Client: The target is a flavodoxin-like domain-containing protein from Sar: MTTRIAIIYYSTYGRVAKMAEAVREGAARVPGVRAEIFQLLKDVDGVLLGIPTRFGSMPAQMKAFMDQCGGLWKAGALTGKPAGMFVSTGGLGSGQETTQLTATTFLAHMGMTFVPLGYRTPLLGSTDEVHGGGPWGAGTIAIAGTDGPTQLELDIARVQGESFAEIAKKLAA

The starting minibinder is: DDDPDRVEIYTIPSPDDEGAINVIRVNHPDVRILIVVLTDGGDSAALLALALAILESIREALRRRRR

The predicted pose of the binder on its target:
Amino acid sequence: MTTRIAIIYYSTYGRVAKMAEAVREGAARVPGVRAEIFQLLKDVDGVLLGIPTRFGSMPAQMKAFMDQCGGLWKAGALTGKPAGMFVSTGGLGSGQETTQLTATTFLAHMGMTFVPLGYRTPLLGSTDEVHGGGPWGAGTIAIAGTDGPTQLELDIARVQGESFAEIAKKLAA
Amino acid sequence: DDDPDRVEIYTIPSPDDEGAINVIRVNHPDVRILIVVLTDGGDSAALLALALAILESIREALRRRRR
Repeated sequence: MTTRIAIIYYSTYGRVAKMAEAVREGAARVPGVRAEIFQLLKDVDGVLLGIPTRFGSMPAQMKAFMDQCGGLWKAGALTGKPAGMFVSTGGLGSGQETTQLTATTFLAHMGMTFVPLGYRTPLLGSTDEVHGGGPWGAGTIAIAGTDGPTQLELDIARVQGESFAEIAKKLAA
Repeated sequence: DDDPDRVEIYTIPSPDDEGAINVIRVNHPDVRILIVVLTDGGDSAALLALALAILESIREALRRRRR
């Protein structure tokens, strides 16, 4: 029996940097990876997928994760549950829509309910600066030499998180 | 267990050792939400920052409706 819970990583407001560092410290171990995916996802009420874009689509590593969800598919464990997406690209017009659109095939085969961001915030229509995001989901344009998403992109992402949580809670009720 | 401030992170390494799938679990009495994000070295820091903003927004929204 093995306990693999990283319960030490986040317990109070304002500890984002500690959690970011813990996420970055991935270690290679593989025993029972397919079984771990099943156990992690079988009882959830909603899933958000964060997808970096490679050539207008998801990277092979994300697809490999999806390929290991056969047990969940067979059990119908995610059927009817809400799923949303958020995305990154390295440039403007470089695949935020196509990556999210093509990822919806996984949602369909798992029987999940796609929850788009939609036009829940007027921030999506801002022309004051170049920004990622769209009605599919939040996004960031990760331009080389910058320190992360813009404040506008972060604010859009917060709208997605809030709305997704509200919808997931309603569907779980 | 029932602590809404507790966040669990599970890392599933890529078979190629070229990144990891991170499963961030929000444990809440009313609803369980996962954020699944790939970190592979490229624009992963920016995507992770979005994931963390989304995570905090989820937690704030669920705190407002805890009754």

Consultant: Every structure and outcome here is computed, not measured.

Client: What does D40→Q/L50→Y do? Binder D40 forms a salt bridge with target R54, and helix residue L50 rests on a target patch including F86 and P149.

Consultant: Computed binding barely changes, so the start remains the running best. Q40 trades the bridge for hydrogen bonds to target R54 and Q61. Y50 hydrogen-bonds to the target backbone at G139 and E153. Gains and losses may cancel.

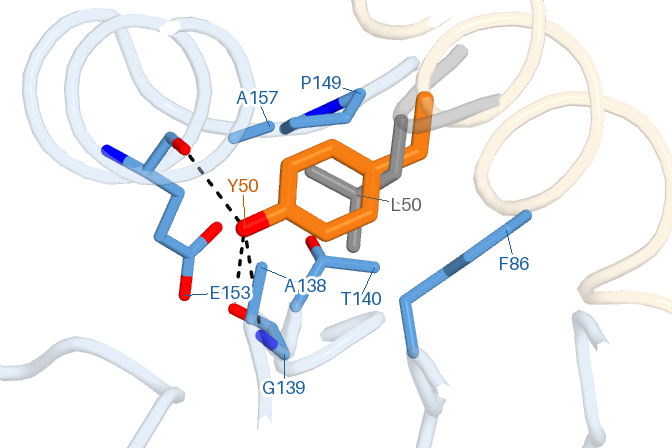
L50→Y near target F86, G139 and E153, with the old side chain gray, the new orange and target residues blue. Here and below, any dashes link polar atoms that lie close in one sampled model; the description keeps to bonds found in a majority of the models.

Client: And L48→R/A53→W? These helix residues touch target A20 and R158, respectively.

Consultant: This variant is a poorer predicted binder. W53 reaches target L154 and A157, but R48 finds no lasting partner, and binder S57 loses its hydrogen bonds to the target backbone. Either replacement could be responsible.

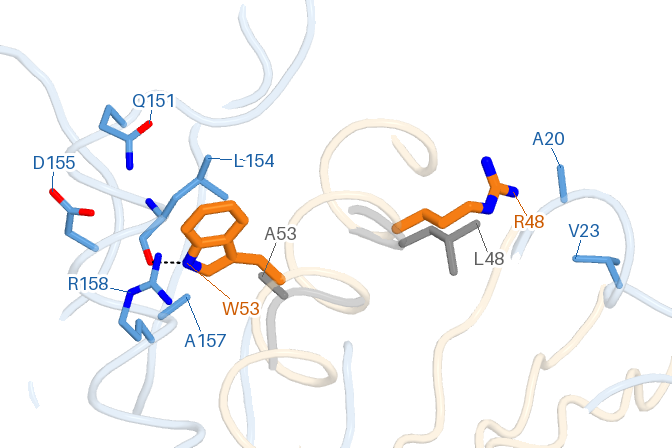
L48→R/A53→W with target A20, L154 and R158.

Client: What about D5→Y/R25→I? Loop residue D5 has no stable contact, while R25 grazes target L40 and V44.

Consultant: Computed binding goes down. Y5 stays free and I25 still brushes target L40, so the contacts don't explain why.

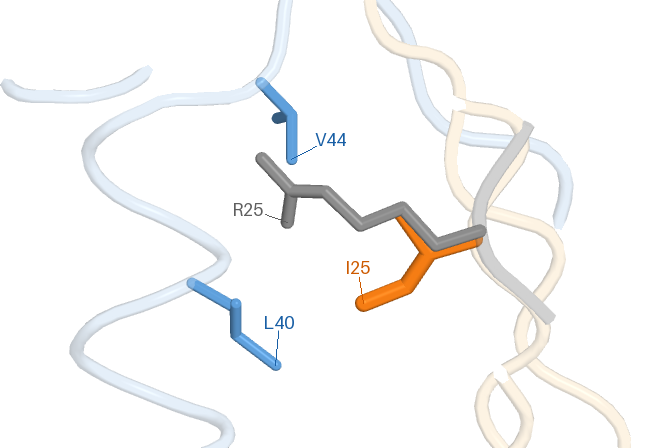
R25→I beside target L40 and V44.

Client: How about I33→R/L38→Y, in the binder's third strand? I33 meets target F164, A165 and A168; L38 meets target P52, P59, Q61 and M62.

Consultant: It is predicted to bind far more weakly, and no reliable pose emerges. Burying a charge at 33 or crowding position 38 could be the cause.

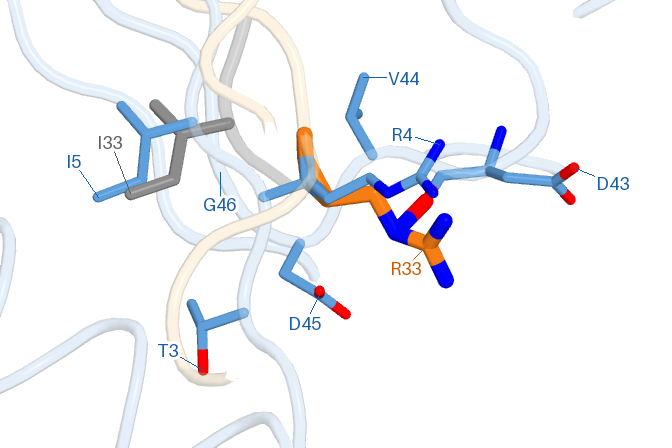
I33→R near target R4, D45 and G46.

Client: And I33→M/I35→E? Along the same strand, I35 lies against target L48 and F86.

Consultant: Computed binding drops sharply. The binder shifts, placing M33 by target R4 and I5, and E35 by target A6, I7 and I8. Glutamate probably suits the original hydrophobic site badly, though methionine may contribute.

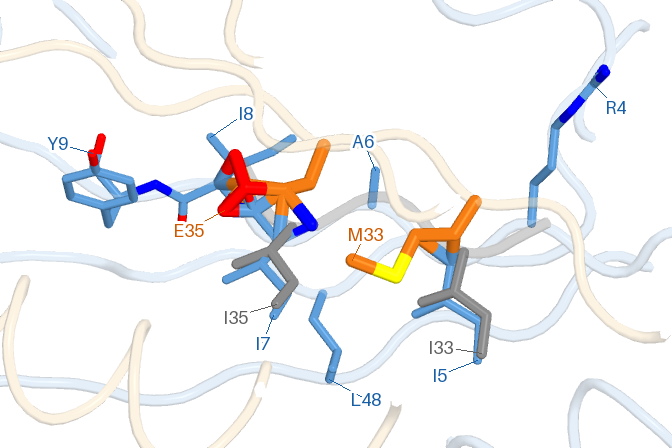
I33→M/I35→E with target R4, I5, I7 and L48.

Client: What of I33→V/I58→K? Helix residue I58 touches target G161 and shares target A165 with I33.

Consultant: The pair is predicted to be very harmful, leaving no dependable pose. Lysine may bring charge into a snug nonpolar contact, while the shorter valine may leave a gap.

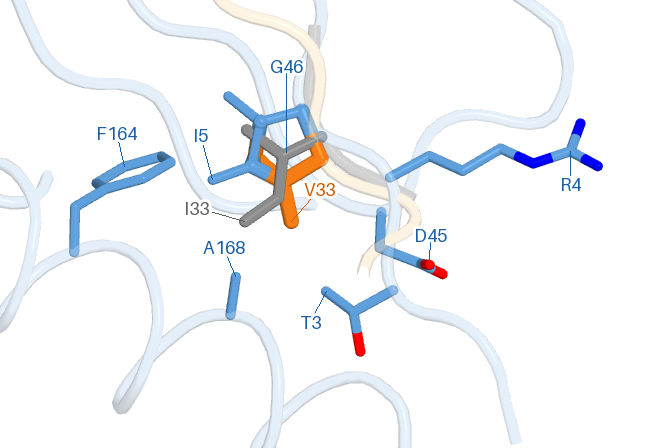
I33→V near target F164 and A168.

Client: How does D5→F/D43→Q fare? Binder D43, in a loop, pairs with target R54, hydrogen-bonds to S88 and touches A142; D5 has no steady partner.

Consultant: It is predicted to bind more tightly and becomes the running best. Q43 gives up the salt bridge but keeps the S88 bond, adds one to the backbone of target T53, and lies against P52 and T89. F5 only skims target Y10. Glutamine's longer reach is a plausible reason, but neither replacement is isolated.

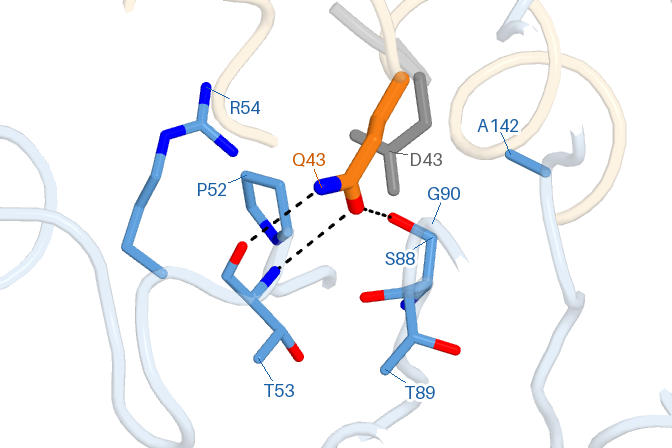
D43→Q among target P52, T53, R54, S88 and T89.

Client: From there, R32→K/L50→V? Binder R32 pairs backbones with target D45 and G46 and forms a salt bridge with D45. L50 contacts target F86, G139, T140 and P149.

Consultant: Computed binding holds level, and the running best stands. K32 keeps the backbone pairing without the bridge, and V50 loses G139, suggesting that those lost contacts matter little.

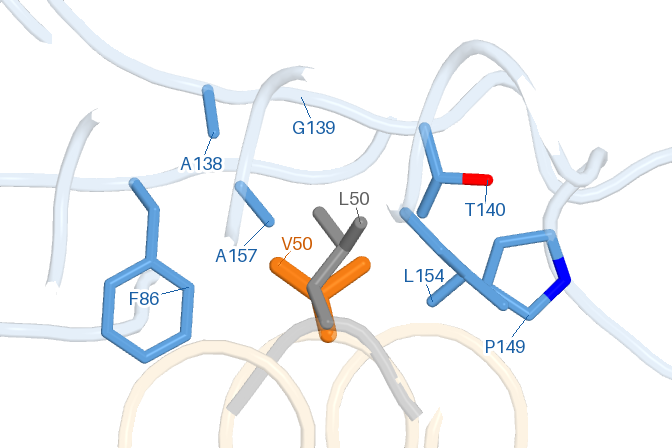
L50→V with target F86, T140 and P149.

Client: And E8→M/I58→V? Binder E8 brushes the target from A6 to Y9, while I58 sits on target G161 and A165.

Consultant: That gives a poorer predicted binder. M8 reaches target F38 and V58 keeps the same neighbors, but binder D30 loses its salt bridge with target K169. That loss, or a looser fit at 58, may be the cost.

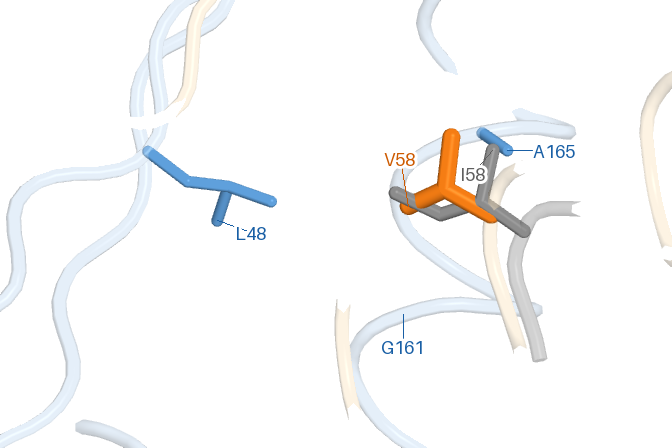
I58→V beside target L48, G161 and A165.

Client: What about A61→V/R65→M, near the helix's end? A61 touches target E162, and R65 has no consistent contact in the running best.

Consultant: They are predicted to be harmless, but aren't kept. Both new side chains touch target E166, and M65 also reaches K169. Nonpolar contact with such charged residues probably earns little.

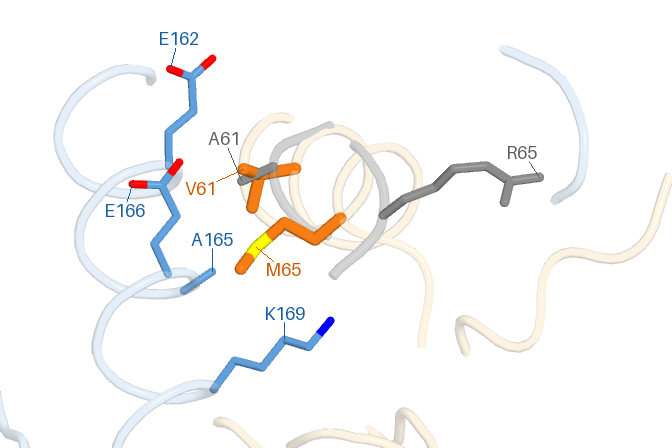
A61→V/R65→M with target E162, E166 and K169.

Client: And A51→D/R59→I? In the helix, A51 faces target F86, and R59 grazes target S11 and T12.

Consultant: This variant is predicted to bind more weakly. D51 still faces F86, while I59 has no regular partner. An aromatic ring likely compensates poorly for the water a carboxylate must shed, though losing R59 could also matter.

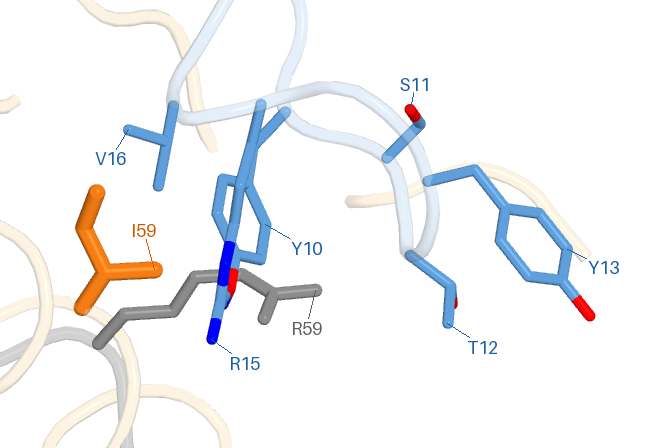
R59→I near target S11 and T12.

Client: How about R32→K/L38→A? Binder R32 has its bridge to target D45; L38 pairs backbones with target G50 and touches P52, P59, Q61 and M62.

Consultant: Computed binding goes up, making this the running best. Both positions keep their backbone pairing, though the bridge and the P59 contact go. Binder I21 now touches target Q61, and binder T39 hydrogen-bonds to it. Alanine may let these neighbors settle closer, but lysine's share can't be separated.

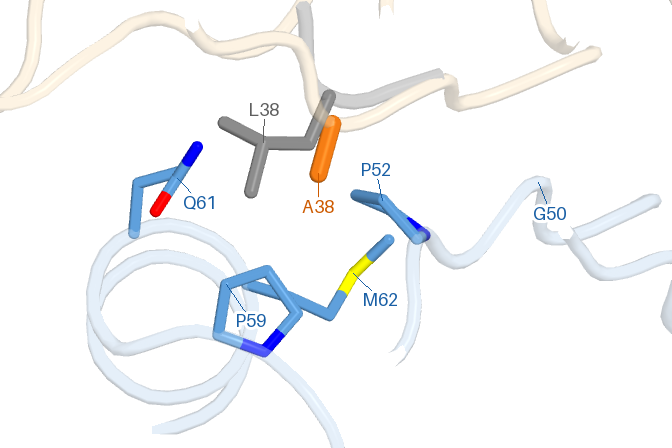
L38→A among target G50, P52, Q61 and M62.

Client: Building on that, D30→R/L50→Y? Binder D30 forms a salt bridge with target K169, and L50 occupies the target's F86 patch.

Consultant: It is a far poorer predicted binder. R30 puts positive charge beside K169, while Y50 again bonds to the target backbone. Since Y50 appears earlier in a neutral variant, charge repulsion is the likelier cause.

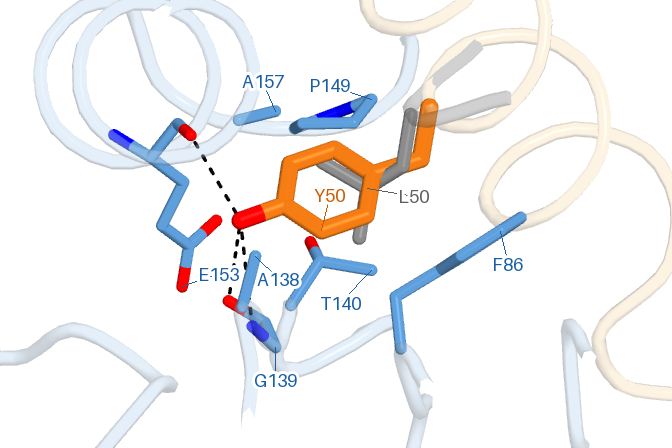
L50→Y with target F86, G139 and E153.

Client: And F5→H/R59→K? F5 lightly touches target Y10, and R59 now has no lasting contact.

Consultant: Computed binding falls. Neither new residue engages the target steadily, so the contacts offer no clear explanation.

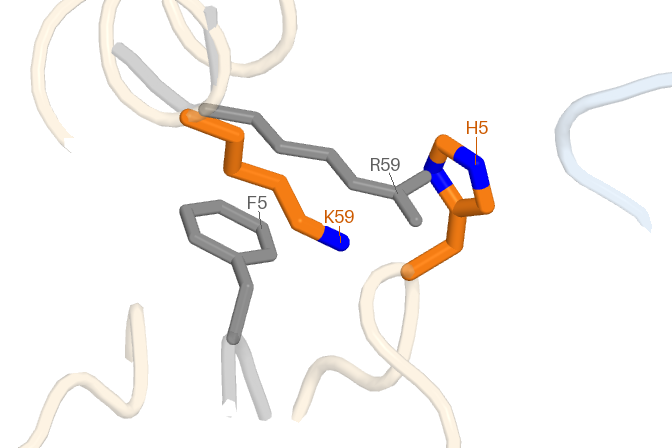
F5→H/R59→K, with the old binder laid onto the new pose and no target residue near enough to draw.

Client: What about V7→W/L34→N? V7 has no stable partner. L34 nestles against target L41, V44 and V47 and pairs backbones with G46 and L48.

Consultant: Predicted binding is about the same, so the running best stays. W7 skims target I5. N34 loses V47 but keeps the pairing and hydrogen-bonds to the backbone of target L40, which may offset the lost hydrophobic contact.

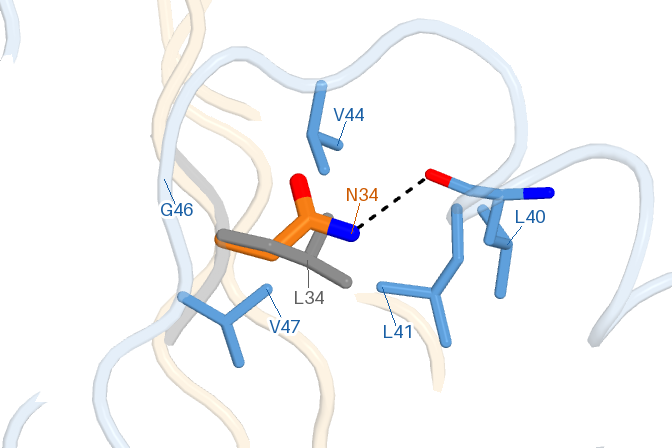
L34→N with target L40, L41, V44 and V47.

Client: And I12→R/R66→N? Binder I12 lies against target I37 and F65, and R66 sits near the like-charged target K169.

Consultant: The pair is predicted to be harmful. R12 exchanges its hydrophobic contacts for a hydrogen bond to target Q68, and N66 only grazes K169. The lost packing probably outweighs any relief from repulsion.

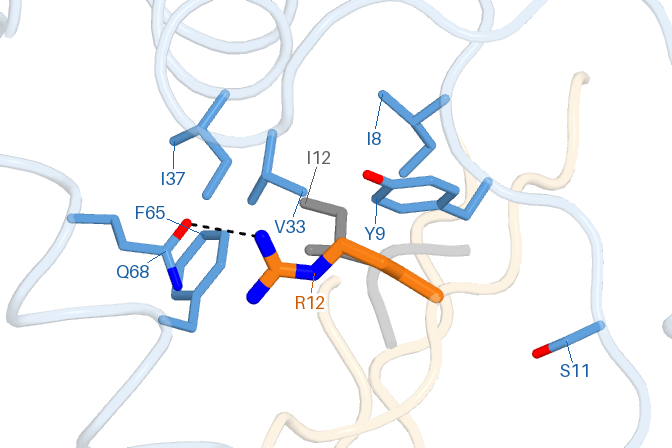
I12→R near target I37, F65 and Q68.

Client: Which design is best overall?

Consultant: The one carrying D5→F/R32→K/L38→A/D43→Q, a far better predicted binder than the start: DDDPFRVEIYTIPSPDDEGAINVIRVNHPDVKILIVVATDGGQSAALLALALAILESIREALRRRRR

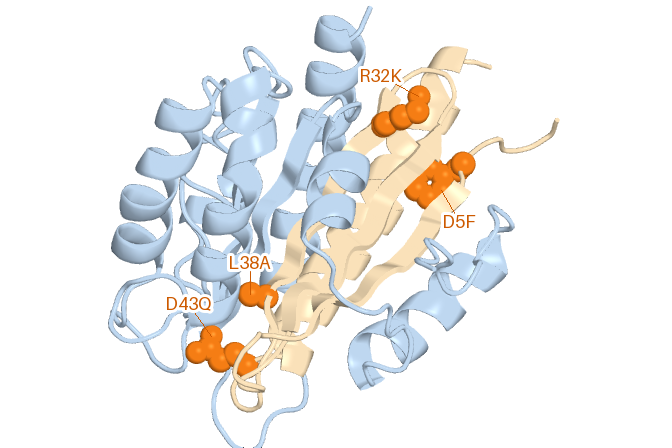
The final complex, target pale blue and binder pale orange, with side chains that differ from the start as orange spheres.

Client: So what does this target want from a binder?

Consultant: The predictions favor a binder strand, residues 32 to 38, pairing its backbone with the target from D45 to G50, alongside a helix covering target F86. They favor nonpolar side chains at binder positions 12, 33, 35, 51 and 58, an acid at 30 opposite target K169, a small residue at 38, and glutamine at 43 reaching target T53 and S88. Binder positions 34, 50, 61 and 65 look more tolerant. Because the replacements come in pairs, these preferences are inferences. Avoid charges at those nonpolar sites and a positive residue at 30, and be wary of changing binder I33, since every variant that does so is predicted to bind far more weakly.